# Mutations at a minibinder's interface with a Paenibacillus KTSC domain

The binder covered an exposed β-strand edge of a KTSC domain-containing protein from Paenibacillus, together with the neighbouring strands and loops. This surface offered backbone hydrogen bonds and a largely aromatic patch bordered by charged residues.

Target sequence: MPKMLESDADLFTAALSQTPVSVWQTDADGVYHEVDRGIIEKFTNKSVRLSTRTDDIAYYFRDDGTLFRAET

Starting minibinder, 75 residues: RVRVEIEEGMPNPEAAIRMLAALFDVDPDDAIEAVRRRRVIFDFGPPERLSERQRRVIETAARISGSAPRVAESQ

Predicted starting complex, target first:
Amino acid sequence: MPKMLESDADLFTAALSQTPVSVWQTDADGVYHEVDRGIIEKFTNKSVRLSTRTDDIAYYFRDDGTLFRAET
Amino acid sequence: RVRVEIEEGMPNPEAAIRMLAALFDVDPDDAIEAVRRRRVIFDFGPPERLSERQRRVIETAARISGSAPRVAESQ
């Protein structure tokens, strides 16, 4: 099964272990596309802060249209 | 997808970050400190999921920072 990060515990564990993650978002048709990859630095109830592969930081919403997938 | 990218060398980077961070309900001071060394990106996802108020905030933040948000509409 895919390793989706849904709970706070999932996100926390991935952040502590510095697990690489990918970010997927829906388009208007409901199809998910990979939009980013990186390491979770921190998160809140509404957002995830990612350290991207280009050493930027990116904020993504934690909403129904966004998935975070552990890349092992 | 709607994304705004803020860099330290842009006009008013702190003001833009404060506006955009509020939409994510995050501490803007963390993002303001980060922008001193790294580009800070706010990704809002597809434009059709944004309210009119959110769109106005995003457009204003992009304008005051001199950034050019990538606003792409679905076909």

All structures and binding effects described here were predicted, and none was measured.

In the starting design, the binder's second strand paired with target I57 and Y59, while its first two helices covered the adjoining side chains. Each variant was made from, and compared with, the best design so far. Mutated residues belong to the binder and their contact partners to the target.

## 1. V40→I/E52→P

V40, in the second strand, lay against target I57 and Y59; E52, in the third helix, had no stable contact. When both were mutated, predicted binding held steady, and the starting design was retained. I40 touched the same residues and P52 stayed off the interface, suggesting that the extra methyl group at position 40 added little.

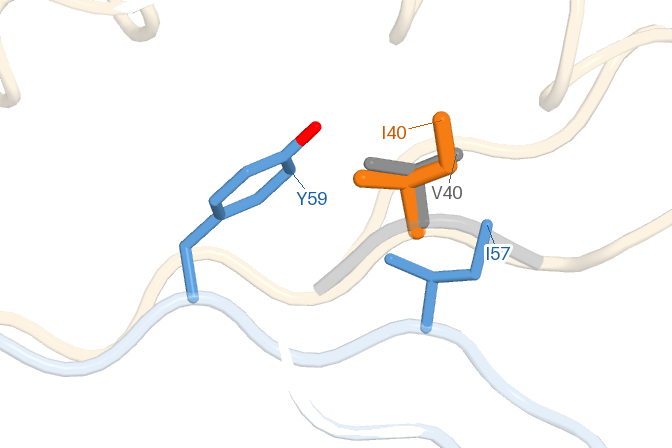
V40→I beside target I57 and Y59, with the old side chain gray, the new one orange and target residues blue. Only one of the repeated predictions is pictured each time, with dashes for its possible hydrogen bonds; some don't hold up in repeat predictions, and the text doesn't count them.

## 2. F42→H/G45→L

Strand residue F42 rested on target Y59, and loop residue G45 grazed Q25. The computed verdict was a large loss. The binder could not be placed reliably, so new contacts could not be read. Histidine may have weakened the nonpolar packing, or leucine may have strained a loop suited to glycine.

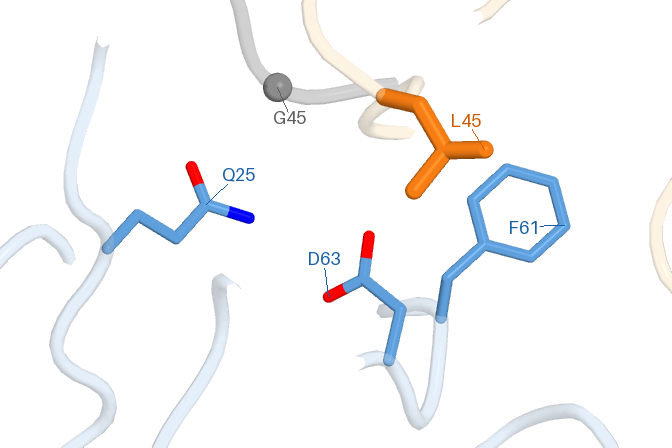
G45→L with target Q25, F61 and D63.

## 3. D30→Y/A31→M/R39→N

In the second helix, D30 formed a salt bridge with target K42 and A31 touched Y59; loop residue R39 paired with D56. With these mutations in place, the binder was expected to bind far worse. Y30 met target R49, M31 reached I57 as well as Y59, and N39 kept the backbone bond to I57. Both salt bridges disappeared, which probably outweighed the added packing.

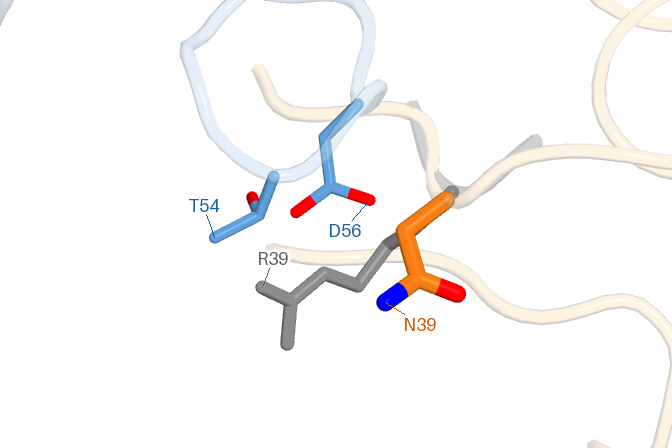
R39→N with target T54 and D56.

## 4. D25→L/I41→V/F42→L

Loop residue D25 skimmed target T44 and K46, strand residue I41 contacted D56 and A58, and F42 lay on Y59. Predicted binding after these mutations was sharply reduced. L25 touched K46 and L42 still met Y59, while V41 kept its backbone bonds but lost D56. The smaller strand side chains may have filled the interface less well.

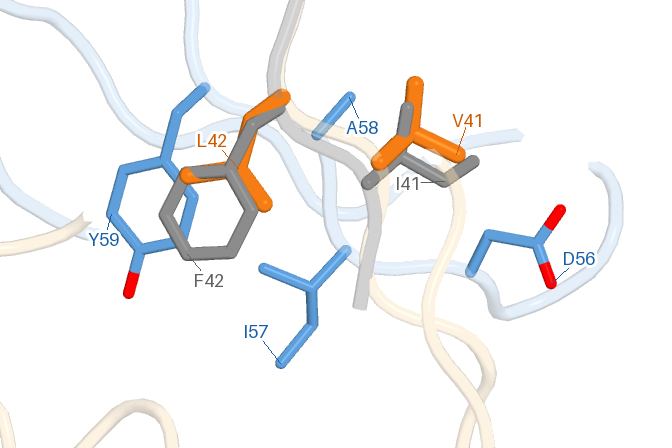
I41→V/F42→L with target D56, I57, A58 and Y59.

## 5. R1→S/S74→P

R1, in the first strand, touched target V35, whereas S74, near the C-terminus, had no lasting contact. Introducing the pair gave tighter predicted binding, and this variant became the best design so far. S1 only brushed Q25, P74 had no steady partner, and binder F24 gained a backbone hydrogen bond to target S47. Contacts at the mutated sites did not explain the gain.

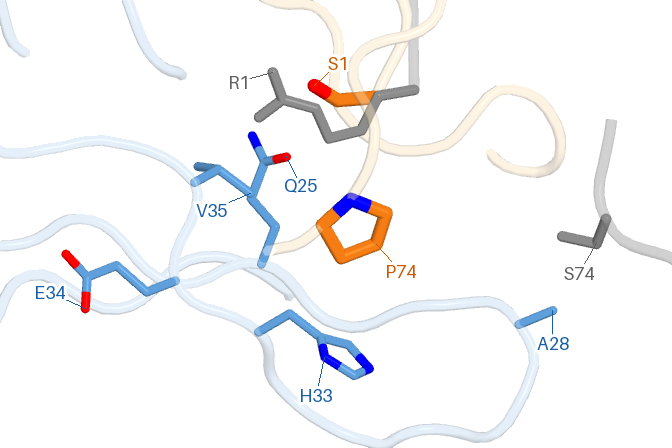
R1→S/S74→P with target Q25, A28, H33, E34 and V35.

## 6. D25→Y/A34→R/F42→R

D25 now lay against target K46, with second-helix residue A34 on I57 and F42 on Y59. Modelling returned a large loss. No dependable binding arrangement emerged, possibly because two long, charged side chains had entered sites of nonpolar packing.

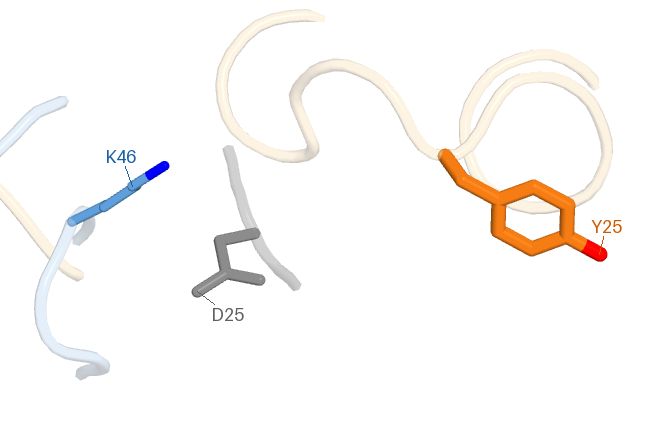
D25→Y near target K46, with the variant superimposed on the earlier design's pose.

## 7. F24→P/D25→G/V26→A

F24, in the first helix, contacted target S47, Y59, Y60 and F61; in the following loop, D25 touched K46 and V26 touched Y59. The mutated binder was predicted to bind much more weakly. P24 retained only F61, G25 grazed T44 and S47, and A26 stayed on Y59. Proline, which lacks an amide hydrogen and restricts the backbone, may have distorted the helix end.

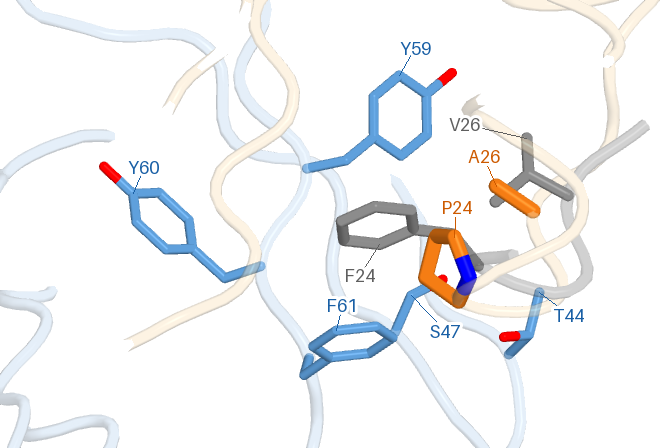
F24→P/V26→A with target T44, S47, Y59, Y60 and F61.

## 8. L23→M/F44→R

Target F61 was touched lightly by first-helix residue L23 and more fully by strand residue F44. After both were replaced, computed binding fell steeply. Neither new residue held a contact, the binder shifted, and binder R3 and R49 lost their links to target Y60 and D63, respectively. Loss of aromatic packing against F61 was a plausible cause.

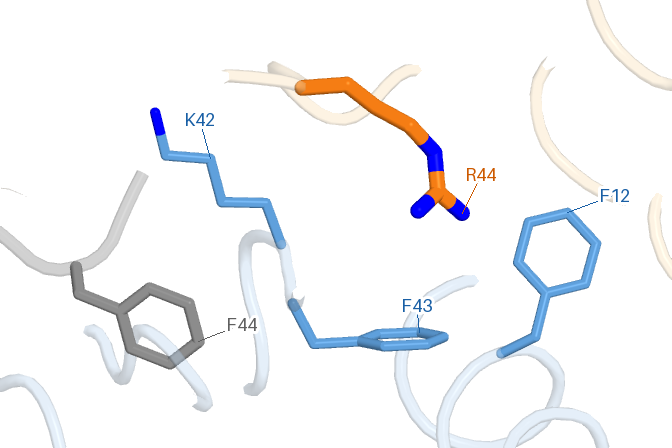
F44→R with target F12, K42 and F43, with the old binder superimposed on the new pose.

## 9. F24→A/D25→G

F24 spanned target S47 and the aromatic patch, and D25 rested on K46. With both side chains cut back, predicted binding stayed about level, and the variant was not adopted. A24 kept the backbone hydrogen bond to S47, and G25 made one to T44. The ring thus appeared dispensable here, pointing to proline as a likely liability in variant 7.

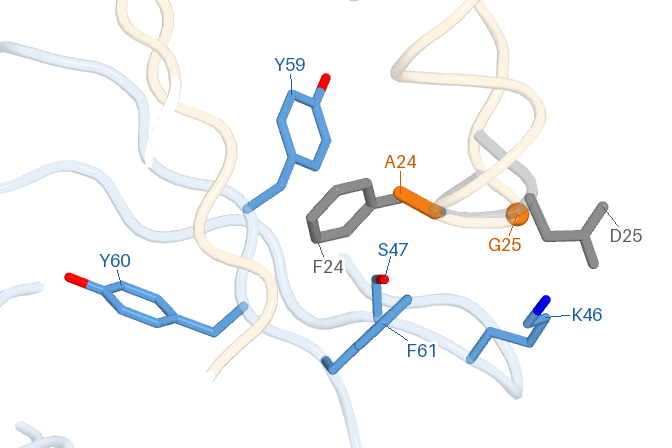
F24→A/D25→G with target K46, S47, Y59, Y60 and F61.

## 10. R38→L/E48→L

Loop residue R38 formed salt bridges with target E41 and D55, hydrogen-bonded to S51 and lay on I57; E48, in another loop, bonded to the backbone of A28. The predicted result was a heavy loss. L38 merely skimmed Q18, I39 and E41, and L48 had no stable partner. Leucine could replace neither polar interaction, and the arginine network was probably the greater sacrifice.

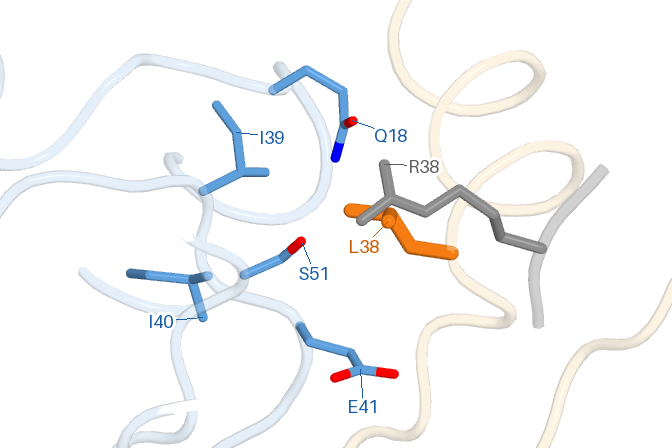
R38→L with target Q18, I39, I40, E41 and S51, with the old binder superimposed on the new pose.

## 11. F24→M/D43→N

F24 covered the aromatic patch, while strand residue D43 hydrogen-bonded to target Q25 and touched Y60. With these mutations, the binder was expected to bind about equally well, and neither was carried forward. M24 still reached Y59, Y60 and F61, and N43 reproduced the aspartate's contacts, suggesting that position 43 did not need a negative charge.

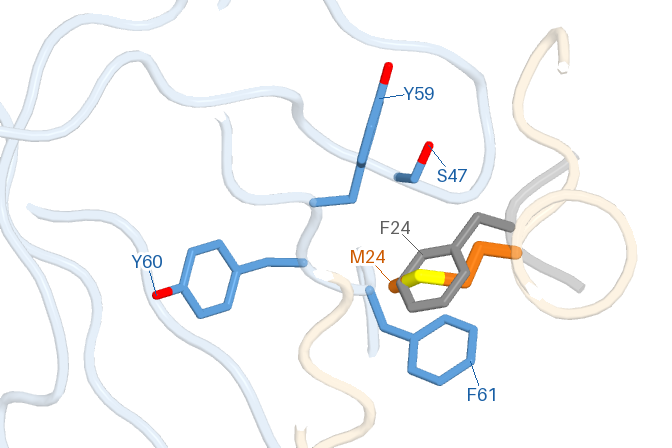
F24→M with target S47, Y59, Y60 and F61.

## 12. R39→P/F42→K

R39 made a salt bridge with target D56 and a backbone bond with I57, and F42 contacted Y59. Modelled binding after the exchange was greatly reduced. The binder's position was uncertain. Proline could have disrupted strand pairing, and lysine brought charge to a site of aromatic packing.

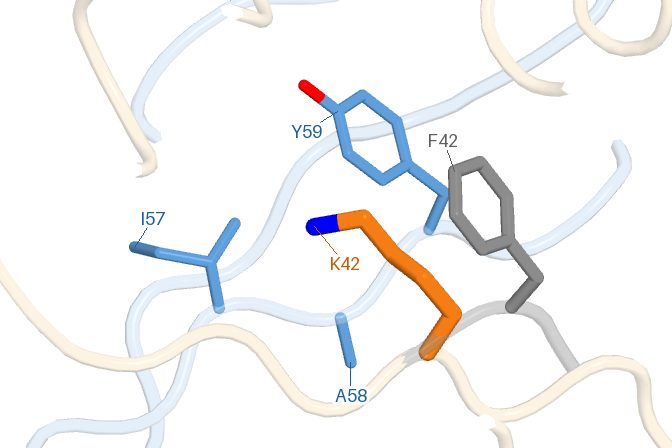
F42→K with target I57, A58 and Y59.

## 13. R39→E/R49→M

Binder loop residues R39 and R49 formed salt bridges with target D56 and D63, respectively. Replacing them gave looser predicted binding. E39 preserved the backbone bond to I57 but set a negative charge beside D56, and M49 lost steady contact. Poorer charge complementarity was the likely reason.

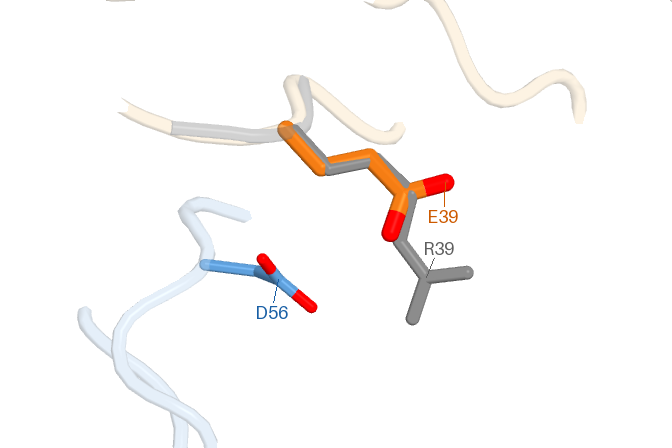
R39→E with target D56.

## 14. F24→D/F42→R/E48→V

F24 and F42 both lay on the target's aromatic patch, and E48 bonded to A28. The computed outcome was a large loss. No reliable complex was obtained. Since position 24 had tolerated alanine and methionine, burying new charges or removing the F42 ring seemed likelier causes than losing the F24 ring.

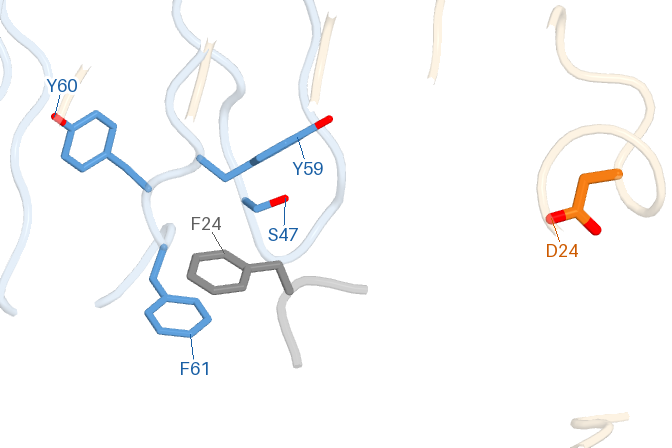
F24→D near target S47, Y59, Y60 and F61, with the variant superimposed on the earlier design's pose.

## 15. G45→H/E48→D/A61→L

G45 brushed target Q25, E48 contacted A28, and third-helix residue A61 had no steady partner. Carrying these mutations, the binder was predicted to bind far worse. Its placement was unresolved, as in variant 2, which also replaced G45. That loop may require glycine, although neither variant isolated it.

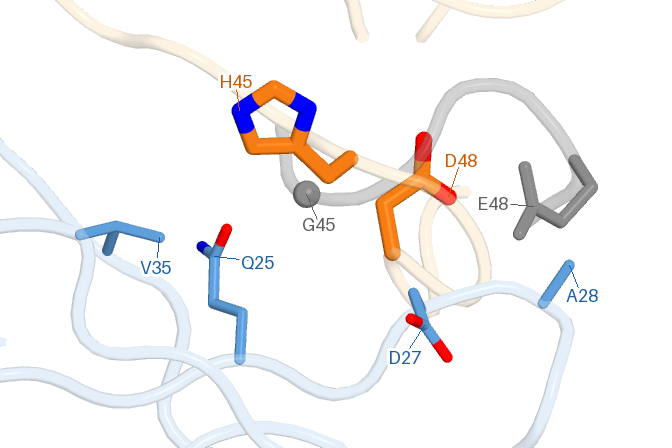
G45→H/E48→D near target Q25, D27, A28 and V35, with the variant superimposed on the earlier design's pose.

## 16. V26→A/D43→I/P46→R

V26 touched target Y59, D43 contacted Q25 and Y60, and loop residue P46 grazed T26. Predicted binding after these mutations improved, making this the best design so far. A26 remained on Y59. I43 lay against A58 and Y60 and extended the backbone pairing to F61, while R46 formed a salt bridge with D64, made a backbone hydrogen bond to D63 and touched G65. Longer strand pairing and a positive charge beside the acidic loop may both have contributed.

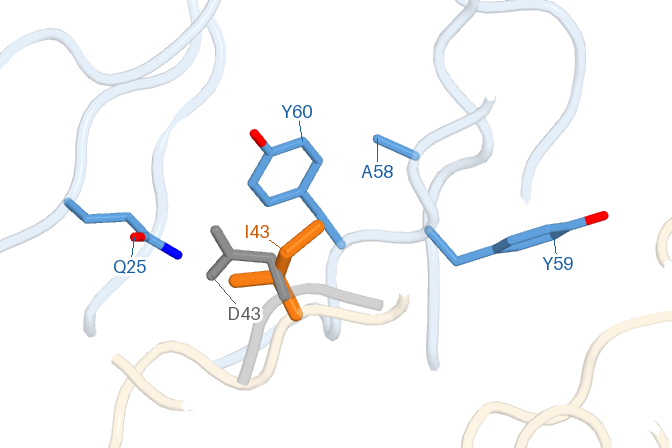
D43→I with target Q25, A58, Y59 and Y60.

## 17. A31→L/I41→M

A31 rested on target Y59, and I41 touched D56 while pairing with I57 and Y59. Introducing the longer side chains weakened predicted binding. L31 added contact with I57 and M41 with A58, but binder V40 left Y59, and binder D25 and D30 lost backbone bonds to target T44 and R49. The new side chains may have displaced their neighbours.

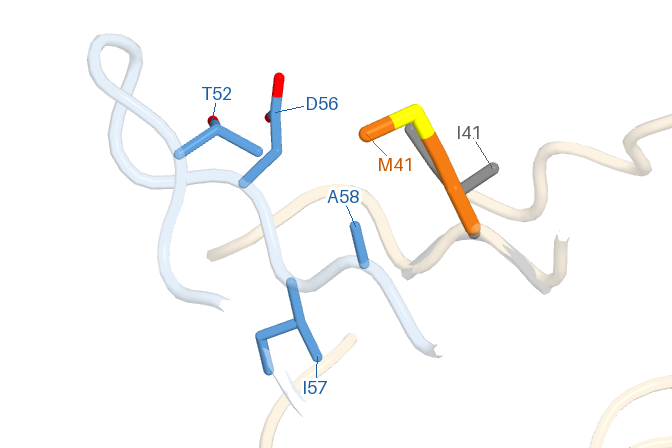
I41→M with target T52, D56, I57 and A58.

## 18. F24→L/R46→P

F24 covered target S47 and the aromatic patch, and R46 engaged D63, D64 and G65. The modelled verdict was a loss. L24 kept S47 and F61 and gained a backbone bond to T44, but left Y59 and Y60. P46 scarcely reached D63, and binder F44 and G45 lost their contacts with F61 and D63. Given the earlier tolerance at position 24, removal of R46 was the likelier cause.

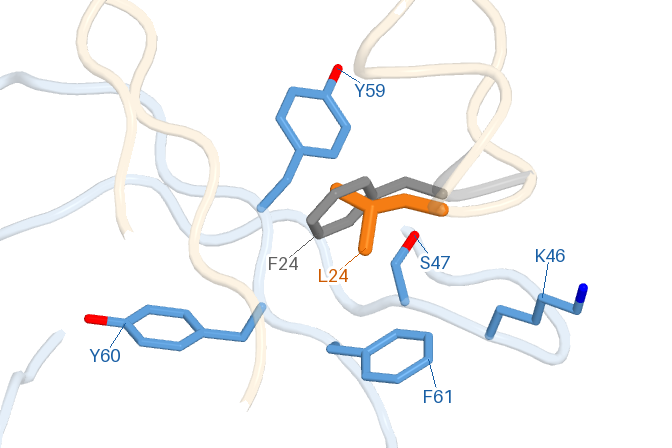
F24→L with target K46, S47, Y59, Y60 and F61.

## Final design and target preferences

Variant 16 was the best overall, carrying R1→S/V26→A/D43→I/P46→R/S74→P, and was predicted to bind far better than the starting design. In its confidently modelled interface, binder P74 also lay against target Q25, T26, D27, H33 and V35.

Final sequence: SVRVEIEEGMPNPEAAIRMLAALFDADPDDAIEAVRRRRVIFIFGRPERLSERQRRVIETAARISGSAPRVAEPQ

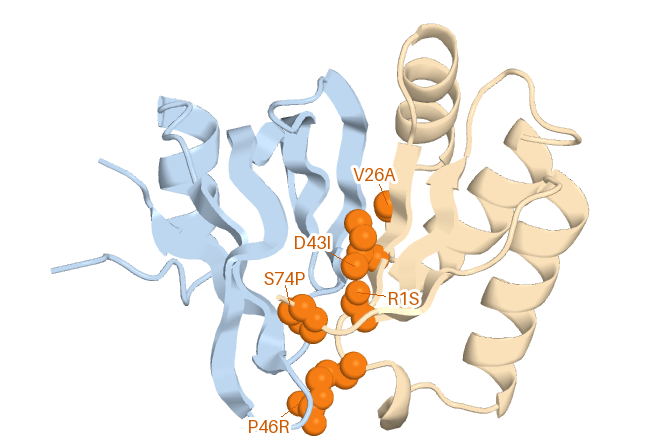
The final complex, with the target pale blue, the binder pale orange and side chains that differ from the start shown as orange spheres.

The predictions favored a binder whose backbone at positions 39, 41 and 43 paired with target I57, Y59 and F61. Nonpolar side chains suited this strand: isoleucine at 41 and 43, and phenylalanine at 42 and 44 against target Y59 and F61. Arginines were favored on either side, with binder R38 facing target E41 and D55, R39 facing D56, and binder R46 and R49 facing the D63–D64 loop. Small residues at binder positions 26, 31 and 34 fitted over target I57 and Y59, while position 24 accepted phenylalanine, methionine or alanine.

The predictions disfavored removing those arginines, replacing F42 or G45, enlarging A31, placing charge at 24, 34 or 44, and putting proline at 24 or 39. Because every variant combined mutations, these preferences for individual positions remain inferences.